# Shaping a minibinder against 8-oxo-dGTP diphosphatase

The target is 8-oxo-dGTP diphosphatase from Bacteria candidate phyla.

Target sequence: MGEDSLKVDVVVAVIMNSEGKILLQKRNDPNFPESHGKWEFPGGAVDDGESKEEALQRECREEIDCSVVIERALPKSQKRTWASTAGEQVPVEVYGYECRLAPGSVPKPSNIEVAEIGWFNKEDTQRLDTLPGIVDFLDQIYR

Starting binder: NKLEEFRKLLAKAIEYLKSKGVSGLKIARLAGLLLKKVAPKAGKLTLEEYKEAVKDFIIMAEARRFLQ

Predicted starting complex, target first:
């Protein structure tokens, strides 16, 4: 047990519609100004005992009230180190999944952590105030 | 005893997370996972191991702050 620290796996849903637009959500996190009001993919941390795909479905249900059809895992994960609020350095790996909404779904903000959602083409995303890492996954979709 | 101290640490962590705007549903799910992990080891964990478990619970609950 000694020196092993927590590593956090994060999954994000890169949801495309039939027009080629990407679903993004605006963060509501006023206690953390670095991220508050920025646009991001739906997603979150993988809980202990949960698969990445299970986490992706759970996060989509919780954040936008939808399930997704996972088309493929995107081939390049993103490795980061996050400083916790207590100052601990936490290794994080972010895994992207190309998805479509399950048929008949109407996404909406579904918890207090999501301020709004929207559908954007690639050009629109360049004008949004986004979390910095979304481009790494968009590049794997639009190549 | 160590179990009572754990319960106090967890209660404080939950109040902290609520004050930081973490959703009640997320807090309940993660606390449930923590309790499920700890319960079969009750009496076998040191106080430090309980503290580490609560620390990890807080990290997971605040994981949305992982900026990408």
């Amino acid at each position: 047990m000694g020196e092993d620290s927590l590593k956090v796996d994060v999954v994000v849903a890169v949801i495309m519609n039939s027009e080629g637009k990407i679903l993004l959500q605006k963060r509501n996190d006023p206690n953390f100004p670095e991220s508050h009001g920025k646009w991001e993919f739906p997603g979150g941390a993988v809980d202990d005992g949960e698969s990445k795909e299970e986490a992706l479905q759970r996060e989509c249900r919780e954040e936008i009230d939808c399930s997704v059809v996972i088309e493929r895992a995107l081939p390049k994960s993103q490795k980061r180190t996050w400083a916790s609020t207590a100052g601990e350095q936490v290794p994080v790996e972010v895994y992207g999944y190309e998805c479509r909404l399950a048929p008949g779904s109407v996404p909406k903000p579904s918890n207090i952590e999501v301020a709004e959602i929207g559908w954007f083409n690639k050009e629109d995303t360049q004008r949004l105030d986004t979390l910095p890492g979304i481009v790494d996954f968009l590049d794997q979709i639009y190549r | 005893n160590k179990l009572e101290e754990f319960r106090k640490l967890l209660a404080k962590a939950i109040e902290y997370l609520k004050s930081k705007g973490v959703s009640g549903l997320k807090i309940a799910r993660l606390a449930g996972l923590l309790l499920k992990k700890v319960a079969p080891k009750a009496g076998k964990l040191t106080l430090e191991e309980y503290k580490e478990a609560v620390k990890d619970f807080i990290i997971m609950a605040e994981a949305r702050r992982f900026l990408q």

Every structure and binding effect described here is a computed prediction rather than a measurement.

## 1. K26H+K37N

The starting binder is our first reference. Its Lys26 forms a salt bridge with target Glu113, and its Lys37 grazes target Asp48. The binder with K26H+K37N is a weaker predicted hit, so the reference stays.

Asn37 hydrogen-bonds to target Asp48, but His26 finds no lasting partner. Losing the charge pair may cost more than the new bond returns.

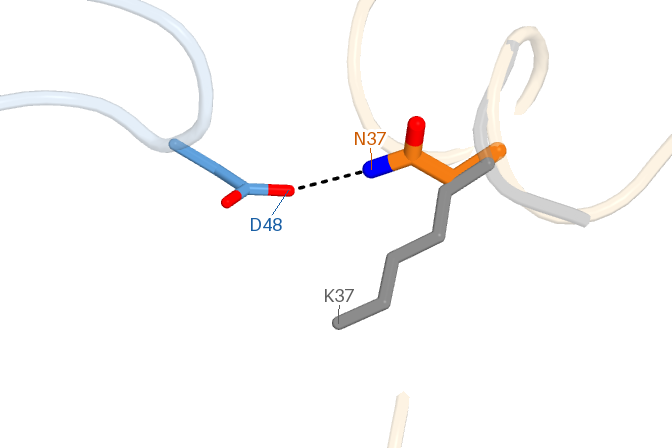
K37N beside target Asp48, with the old side chain gray, the new one orange and the target blue. Throughout, dashed lines are the polar contacts of just the one model drawn; the text counts only contacts that most of the models share.

## 2. K26R+L30Q+F66Y+L67R

Binder Lys26 pairs with target Glu113, while Leu30 brushes target Asp47. Binder Phe66 rests on the target's Val8, Val10, Trp82 and Val92, and Leu67 on its Ser35. With these replacements, modelled binding rises, and this mutant becomes the reference.

Arg26 now bridges target Glu59, Glu62, Glu63 and Glu113, and Gln30 hydrogen-bonds to target Asp47. Tyr66 keeps most of the ring packing. Arg67 lies against target Val10 and Val12, pairs with Glu40 and Glu63, and bonds to the backbone of Phe41 and Gly43. Better matching of an acidic surface probably helps, though no replacement is tested alone.

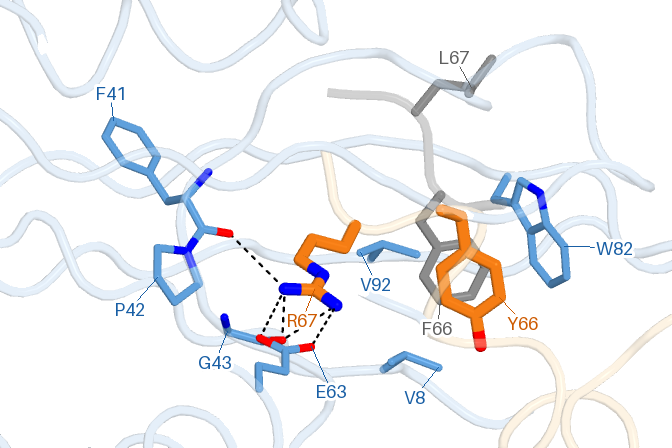
L67R and F66Y near target Val8, Gly43, Glu63 and Trp82, with the old binder laid onto the new pose.

## 3. R29K+Y66K

Binder Arg29 pairs with target Asp47 and leans on Arg58, while binder Tyr66 covers target Val8, Trp82 and Val92. Compared with the reference, R29K+Y66K produces much looser predicted binding.

Lys29 keeps the salt bridge, but Lys66 leaves both valines, and binder Arg26 loses target Glu59 and Glu63. A charged, flexible chain likely suits the hydrophobic patch poorly.

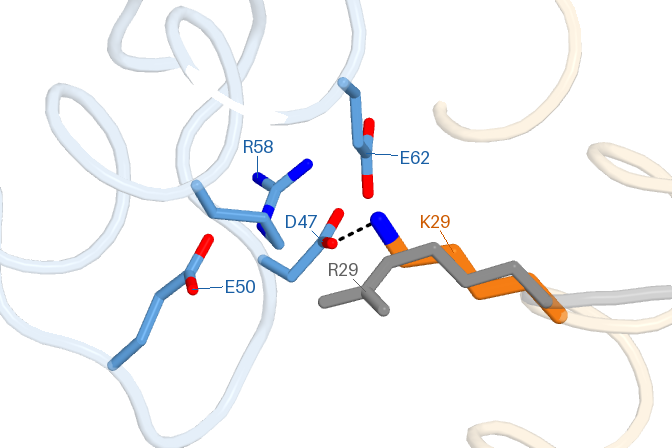
R29K among target Asp47, Glu50, Arg58 and Glu62.

## 4. Y66F+R67K

Binder Tyr66 sits on the target's Trp82 patch, and Arg67 bridges target Glu40 and Glu63. Where Y66F+R67K is made, predicted affinity is about preserved, and the reference stays.

Phe66 touches the same residues, while Lys67 retains target Glu40 and the backbone bonds. The tyrosine hydroxyl and the Glu63 bridge both look dispensable here.

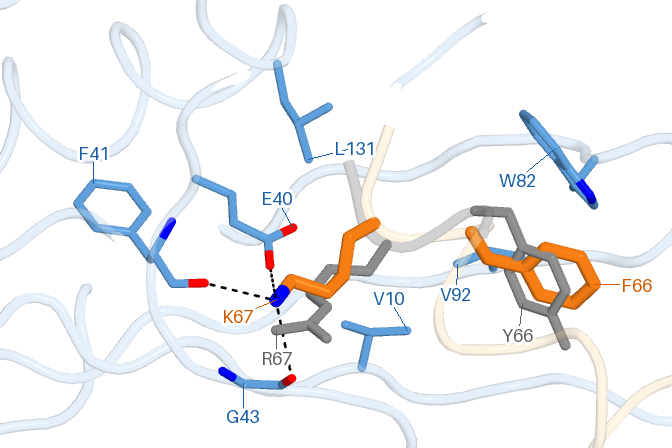
R67K and Y66F with target Glu40, Phe41, Gly43, Trp82 and Val92.

## 5. M60Y+E62G+R65Y+R67S

Binder Met60 touches target Leu6 and Val8, and binder Glu62 hydrogen-bonds to target Thr85. The binder's Arg65 and Arg67 pair with target acids, including Asp29 and Glu40 respectively. Under these replacements, computed affinity moves sharply downward.

No reliable bound arrangement emerges, so contacts cannot explain the result. Stripping several interactions while putting glycine in a helix is a plausible cause.

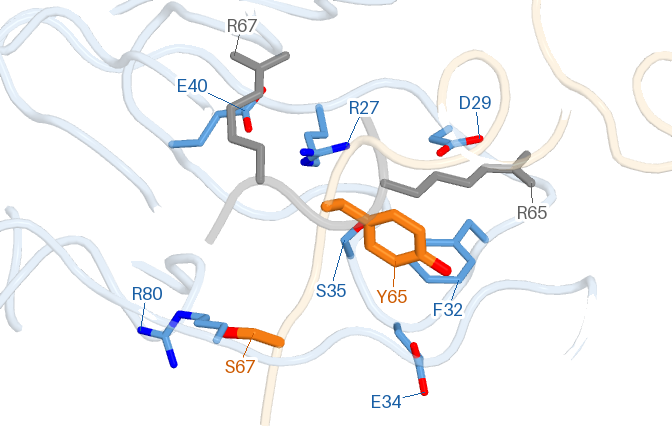
R67S and R65Y near target Arg27, Asp29, Phe32 and Glu40, with the mutant laid onto the earlier pose.

## 6. I59K+E62Q

Binder Ile59 nestles against target Leu6 and Val90, and binder Glu62 bonds to target Thr85. Introduce I59K+E62Q and you get a predicted decline in binding.

Lys59 pairs with target Glu88 but leaves Leu6, and Gln62 only skims target Thr85. The new salt bridge apparently cannot repay the lost packing and hydrogen bond.

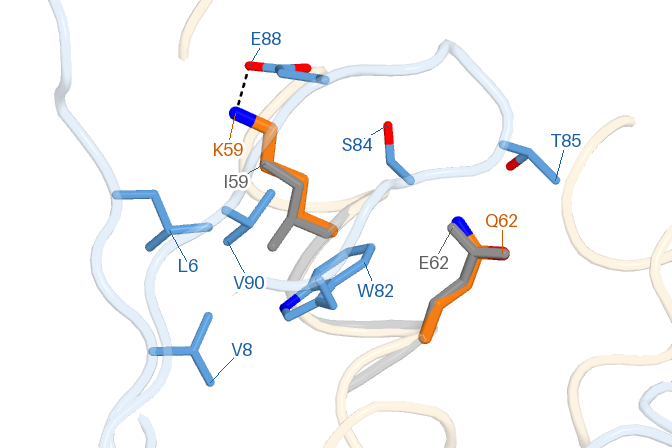
I59K and E62Q with target Leu6, Thr85, Glu88 and Val90.

## 7. R29K+Q30E

Binder Arg29 and Gln30 both engage target Asp47. The binder with R29K+Q30E is predicted to be a much weaker hit than the reference.

Lys29 switches to target Glu62, and Glu30 puts a negative charge beside target Asp47, probably repelling it. As in the earlier R29K mutant, binder Arg26 loses target Glu59 and Glu63, suggesting that Arg29 helps position its neighbor.

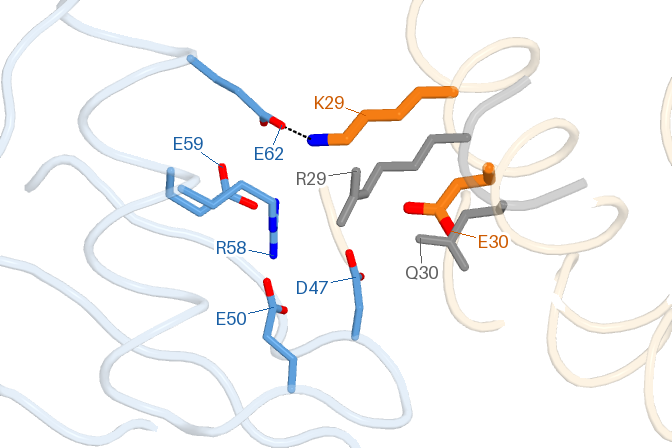
R29K and Q30E with target Asp47, Arg58, Glu59 and Glu62.

## 8. E52R+K55R

Binder Glu52 has no stable target partner, and Lys55 pairs with target Glu88. Try E52R+K55R and modelled binding holds steady, leaving the reference unchanged.

Arg52 merely grazes target Glu3 and Asp4. Arg55 still touches target Glu88, without the salt bridge, so that charge pair may contribute little.

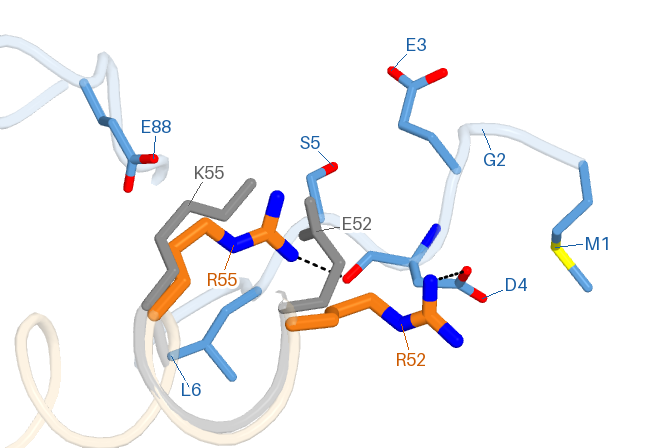
K55R and E52R near target Glu3, Asp4, Leu6 and Glu88.

## 9. Q30N+E62D+A63I+R65A

Binder Gln30 and Glu62 bond to target Asp47 and Thr85 respectively. Binder Ala63 skims the target's Val8 and Ala45, and Arg65 holds its Asp29 and Phe32. Against the reference, this mutant produces far looser computed binding.

The binder shifts. Ile63 and Ala65 meet target Trp82 and Asp62 keeps target Thr85, but Asn30 disengages and Arg26 loses target Glu59 and Glu63. Added bulk at position 63, the lost Arg65 bridge, or both may drive the move.

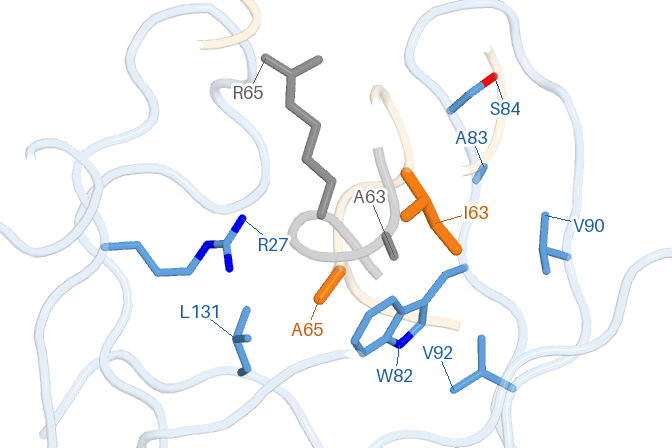
R65A and A63I with target Arg27, Trp82, Val90 and Val92.

## 10. K20Y+Q30A+I59V+R67N

Binder Lys20 brushes target Asn31 and Thr85. The binder's Gln30 bonds to target Asp47, its Ile59 touches target Leu6 and Val90, and its Arg67 bridges target Glu40 and Glu63. Where these replacements are made, predicted affinity falls steeply.

Tyr20 rests on target Thr85 and Val59 keeps its partners, but Ala30 loses contact and Asn67 hardly reaches anything. Those two losses are the likeliest cause.

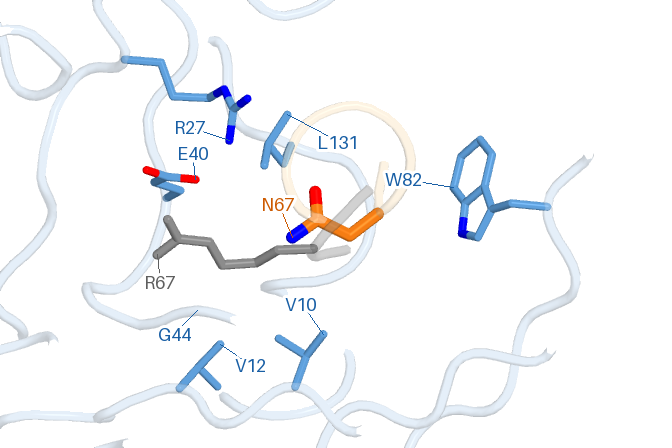
R67N among target Val10, Val12, Arg27 and Glu40.

## 11. R64P+R67T

Binder Arg64 and Arg67 both pair with target Glu40 and Glu63, and Arg64 also holds target Glu113. Under R64P+R67T, expected affinity moves downward.

Pro64 keeps only a backbone hydrogen bond to target Arg27. Thr67 touches target Val10 and bonds to Arg27. The lost salt bridges may matter, and proline may strain the helix.

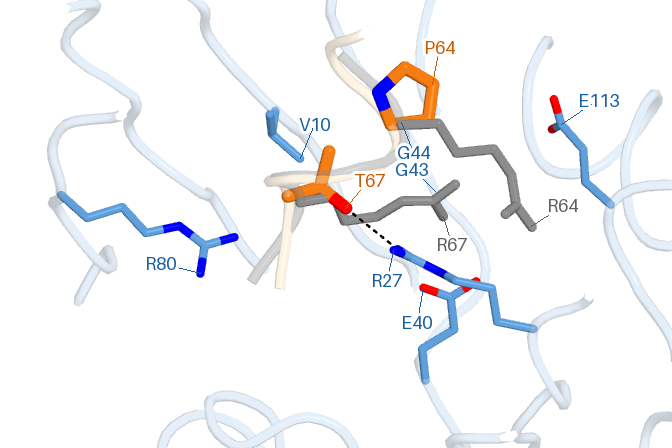
R67T and R64P with target Val10, Arg27, Glu40 and Glu113.

## 12. R26Y+A53L

Binder Arg26 engages the target's glutamate cluster, while Ala53 makes no lasting contact. Introduce R26Y+A53L and the prediction is a decline in binding.

Tyr26 leans on target Glu113 but cannot form salt bridges, and Leu53 stays unengaged. The missing positive charge is the probable explanation.

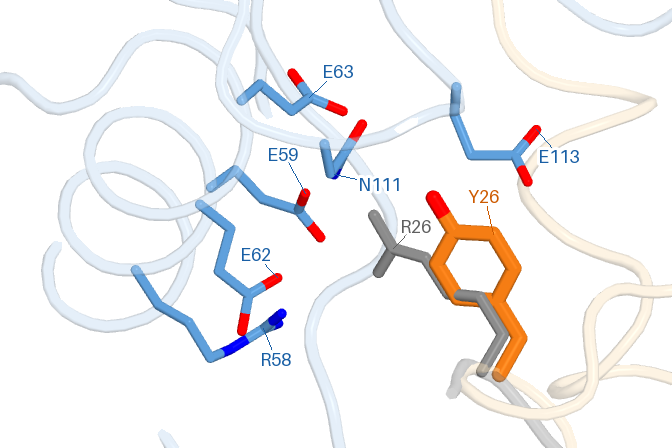
R26Y facing target Glu59, Glu62, Glu63 and Glu113.

## 13. L25H+R64K

Binder Leu25 has no consistent target contact, whereas Arg64 bridges target Glu40, Glu63 and Glu113. The binder with L25H+R64K is a stronger predicted hit and becomes the reference.

His25 settles against target Asn111 and Glu113. Lys64 keeps just the backbone bond to target Arg27, with its charge no longer close to that arginine. New packing or reduced repulsion could help, but with salt bridges lost, the contacts explain the gain only partly.

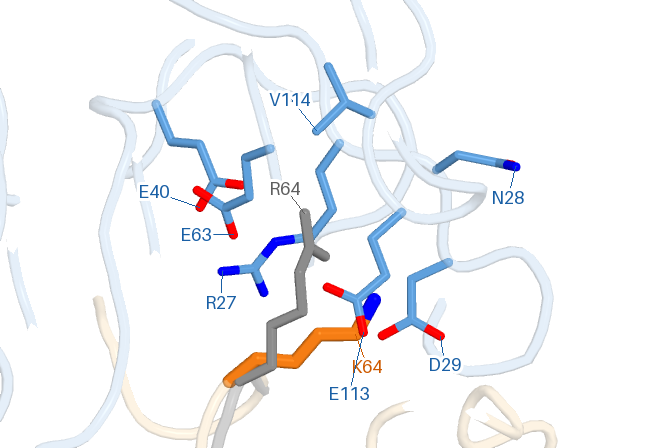
R64K near target Arg27, Glu40, Glu63 and Glu113.

## 14. R26F+D56E+E62D+Y66F

Binder Arg26 now bridges target Glu59, Glu63 and Glu113. Binder Asp56, Glu62 and Tyr66 meet target Leu6, Thr85 and Trp82 respectively. Compared with the reference, these replacements produce much looser modelled binding.

Glu56 keeps its partner, and Asp62 and Phe66 add contacts. However, Phe26 only rests on target Glu113, and binder His25 loses its packing. Extra contacts elsewhere seemingly cannot replace the hold on the acidic cluster.

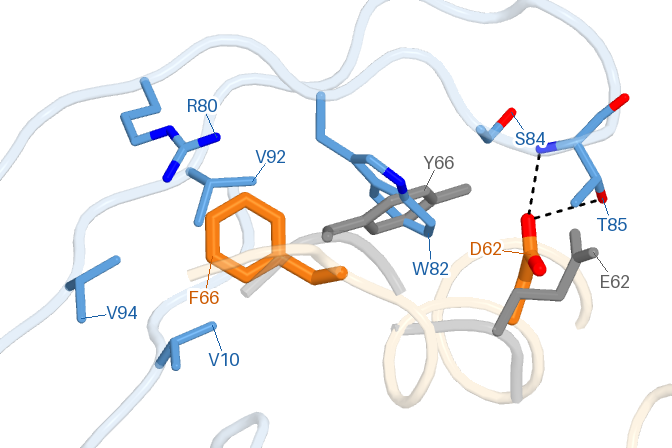
Y66F and E62D with target Val10, Trp82, Thr85 and Val92.

## 15. G21D+R26Y

Binder Gly21, in a loop, grazes target Asp29 and Asn31, while binder Arg26 holds the glutamate cluster. Where G21D+R26Y is made, predicted affinity slips.

Asp21 touches target Asn31, and Tyr26 again offers only packing against target Glu113. A second setback with R26Y strengthens the inference that this position needs a positive charge.

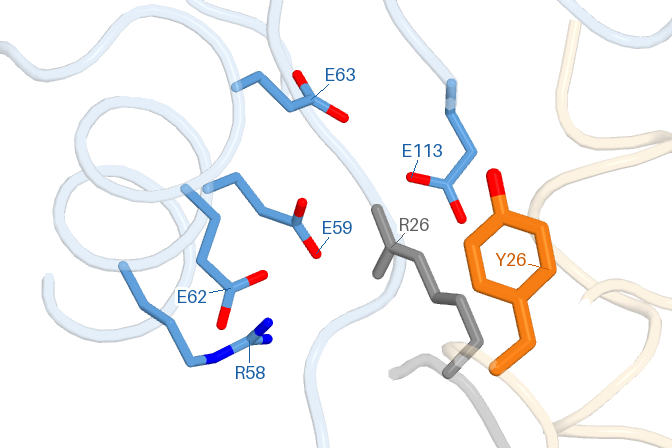
R26Y with target Arg58, Glu59, Glu63 and Glu113.

## 16. H25F+K55R

Binder His25 lies against target Asn111 and Glu113, and binder Lys55 pairs with target Glu88. Try H25F+K55R and computed binding holds steady, so neither replacement is kept.

Both new residues preserve those contacts. Position 25 may depend more on having a flat ring than on histidine's polarity.

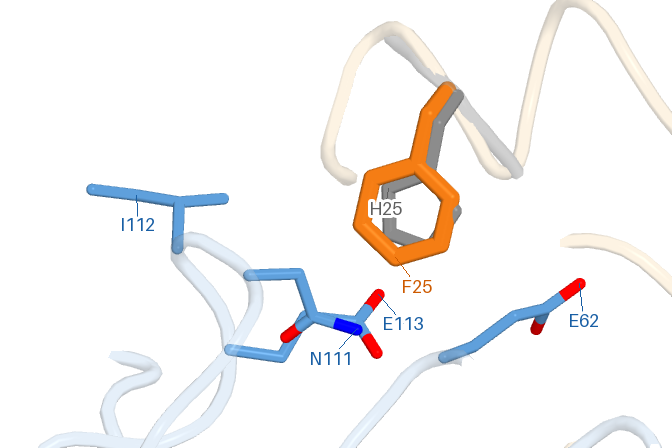
H25F beside target Asn111, Ile112 and Glu113.

## 17. Y16H+R67I

Binder Tyr16 touches and hydrogen-bonds to target Thr85. In this reference, binder Arg67 rests on target Val10 and Gly44 without its earlier salt bridges. Y16H+R67I produces tighter predicted binding and becomes the reference.

His16 keeps the hydrogen bond, and Ile67 keeps target Val10. Binder Ile58 gains target Ala86, while binder Glu62 adds bonds to target Ser84 and the Thr85 backbone. The smaller histidine may let that stretch fit better, and isoleucine may supply packing without burying an unpaired charge. Either could account for the gain.

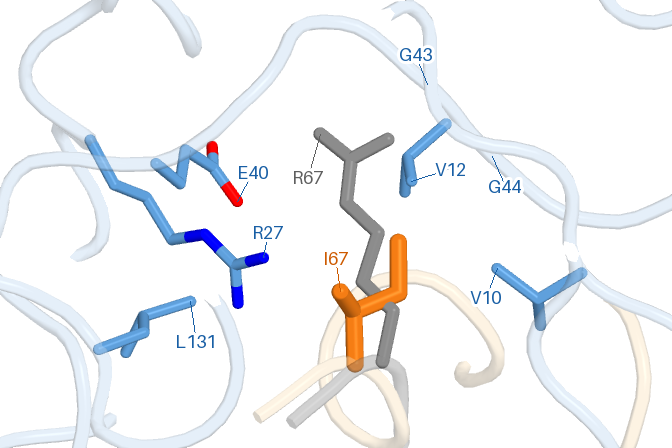
R67I among target Val10, Val12, Glu40 and Gly44.

## 18. D56V+K64L

Binder Asp56 touches target Leu6. Binder Lys64 now bridges target Glu40 and Glu63 and bonds to the Gly43 backbone. Under D56V+K64L, modelled affinity moves downward.

Val56 scarcely reaches target Leu6. Leu64 keeps the backbone bond to target Arg27 and touches Glu113, but its neutral side chain probably serves this acidic spot poorly.

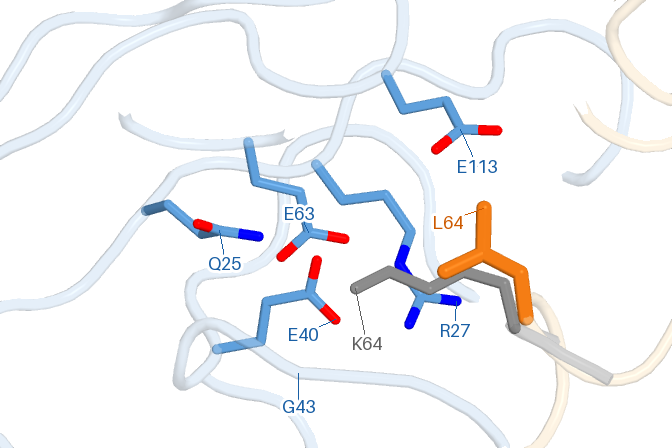
K64L with target Arg27, Glu40, Gly43, Glu63 and Glu113.

## 19. R65N+I67G

Binder Arg65 pairs with target Asp29 and lies on Phe32, while binder Ile67 touches target Val10. Introduce R65N+I67G and you get a decline in predicted binding.

Asn65 keeps target Phe32 and bonds to Arg27, and the Gly67 backbone bonds to target Arg80. These gains likely fall short of the lost salt bridge and hydrophobic contact.

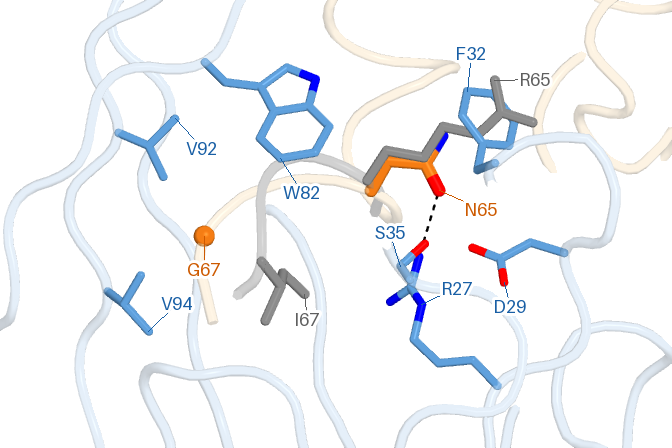
I67G and R65N near target Arg27, Asp29, Phe32 and Trp82.

## What this target wants from a binder

The best design is mutant 17, which carries Y16H+L25H+K26R+L30Q+R64K+F66Y+L67I relative to the start. It is predicted to bind far better than the starting binder, with a confidently modelled interface.

Final binder: NKLEEFRKLLAKAIEHLKSKGVSGHRIARQAGLLLKKVAPKAGKLTLEEYKEAVKDFIIMAEAKRYIQ

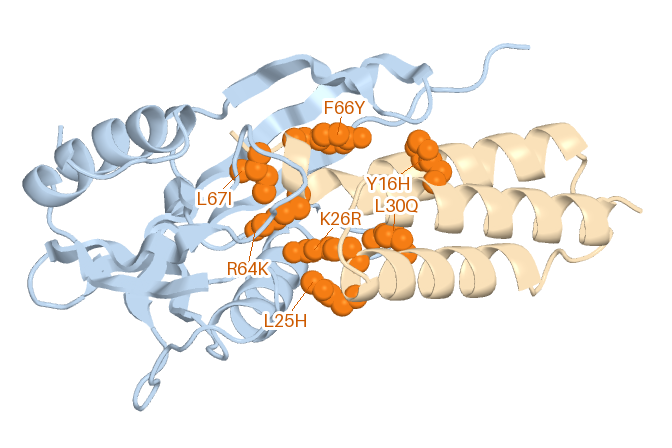
The final complex, with the target pale blue, the binder pale orange and side chains that differ from the start as orange spheres.

Every mutant combines replacements, so preferences at single positions are inferences. The predictions favor positive side chains facing the target's acids: binder Arg26 at target Glu59, Glu63 and Glu113, Arg29 at target Asp47 and Glu50, Lys64 at target Glu40 and Glu63, and Arg65 at target Asp29.

They also favor hydrophobic binder residues at 59 and 60 against target Leu6, Val8 and Val90, and an aromatic ring at 66 on target Trp82. Binder position 67 does best with a substantial side chain, either isoleucine against target Val10 or a long basic residue reaching toward target Glu40. Around these, a ring at binder position 25 fits target Asn111 and Glu113, Gln30 bonds to target Asp47, and binder His16 and Glu62 hold target Thr85.

The predictions disfavor mutants with a ring at binder position 26, lysine at 29, 59 or 66, an acid or a shorter side chain at 30, or a substitute for glutamate at 62. The same goes for neutral residues at 64 or 65, and for glycine or a small polar residue at 67.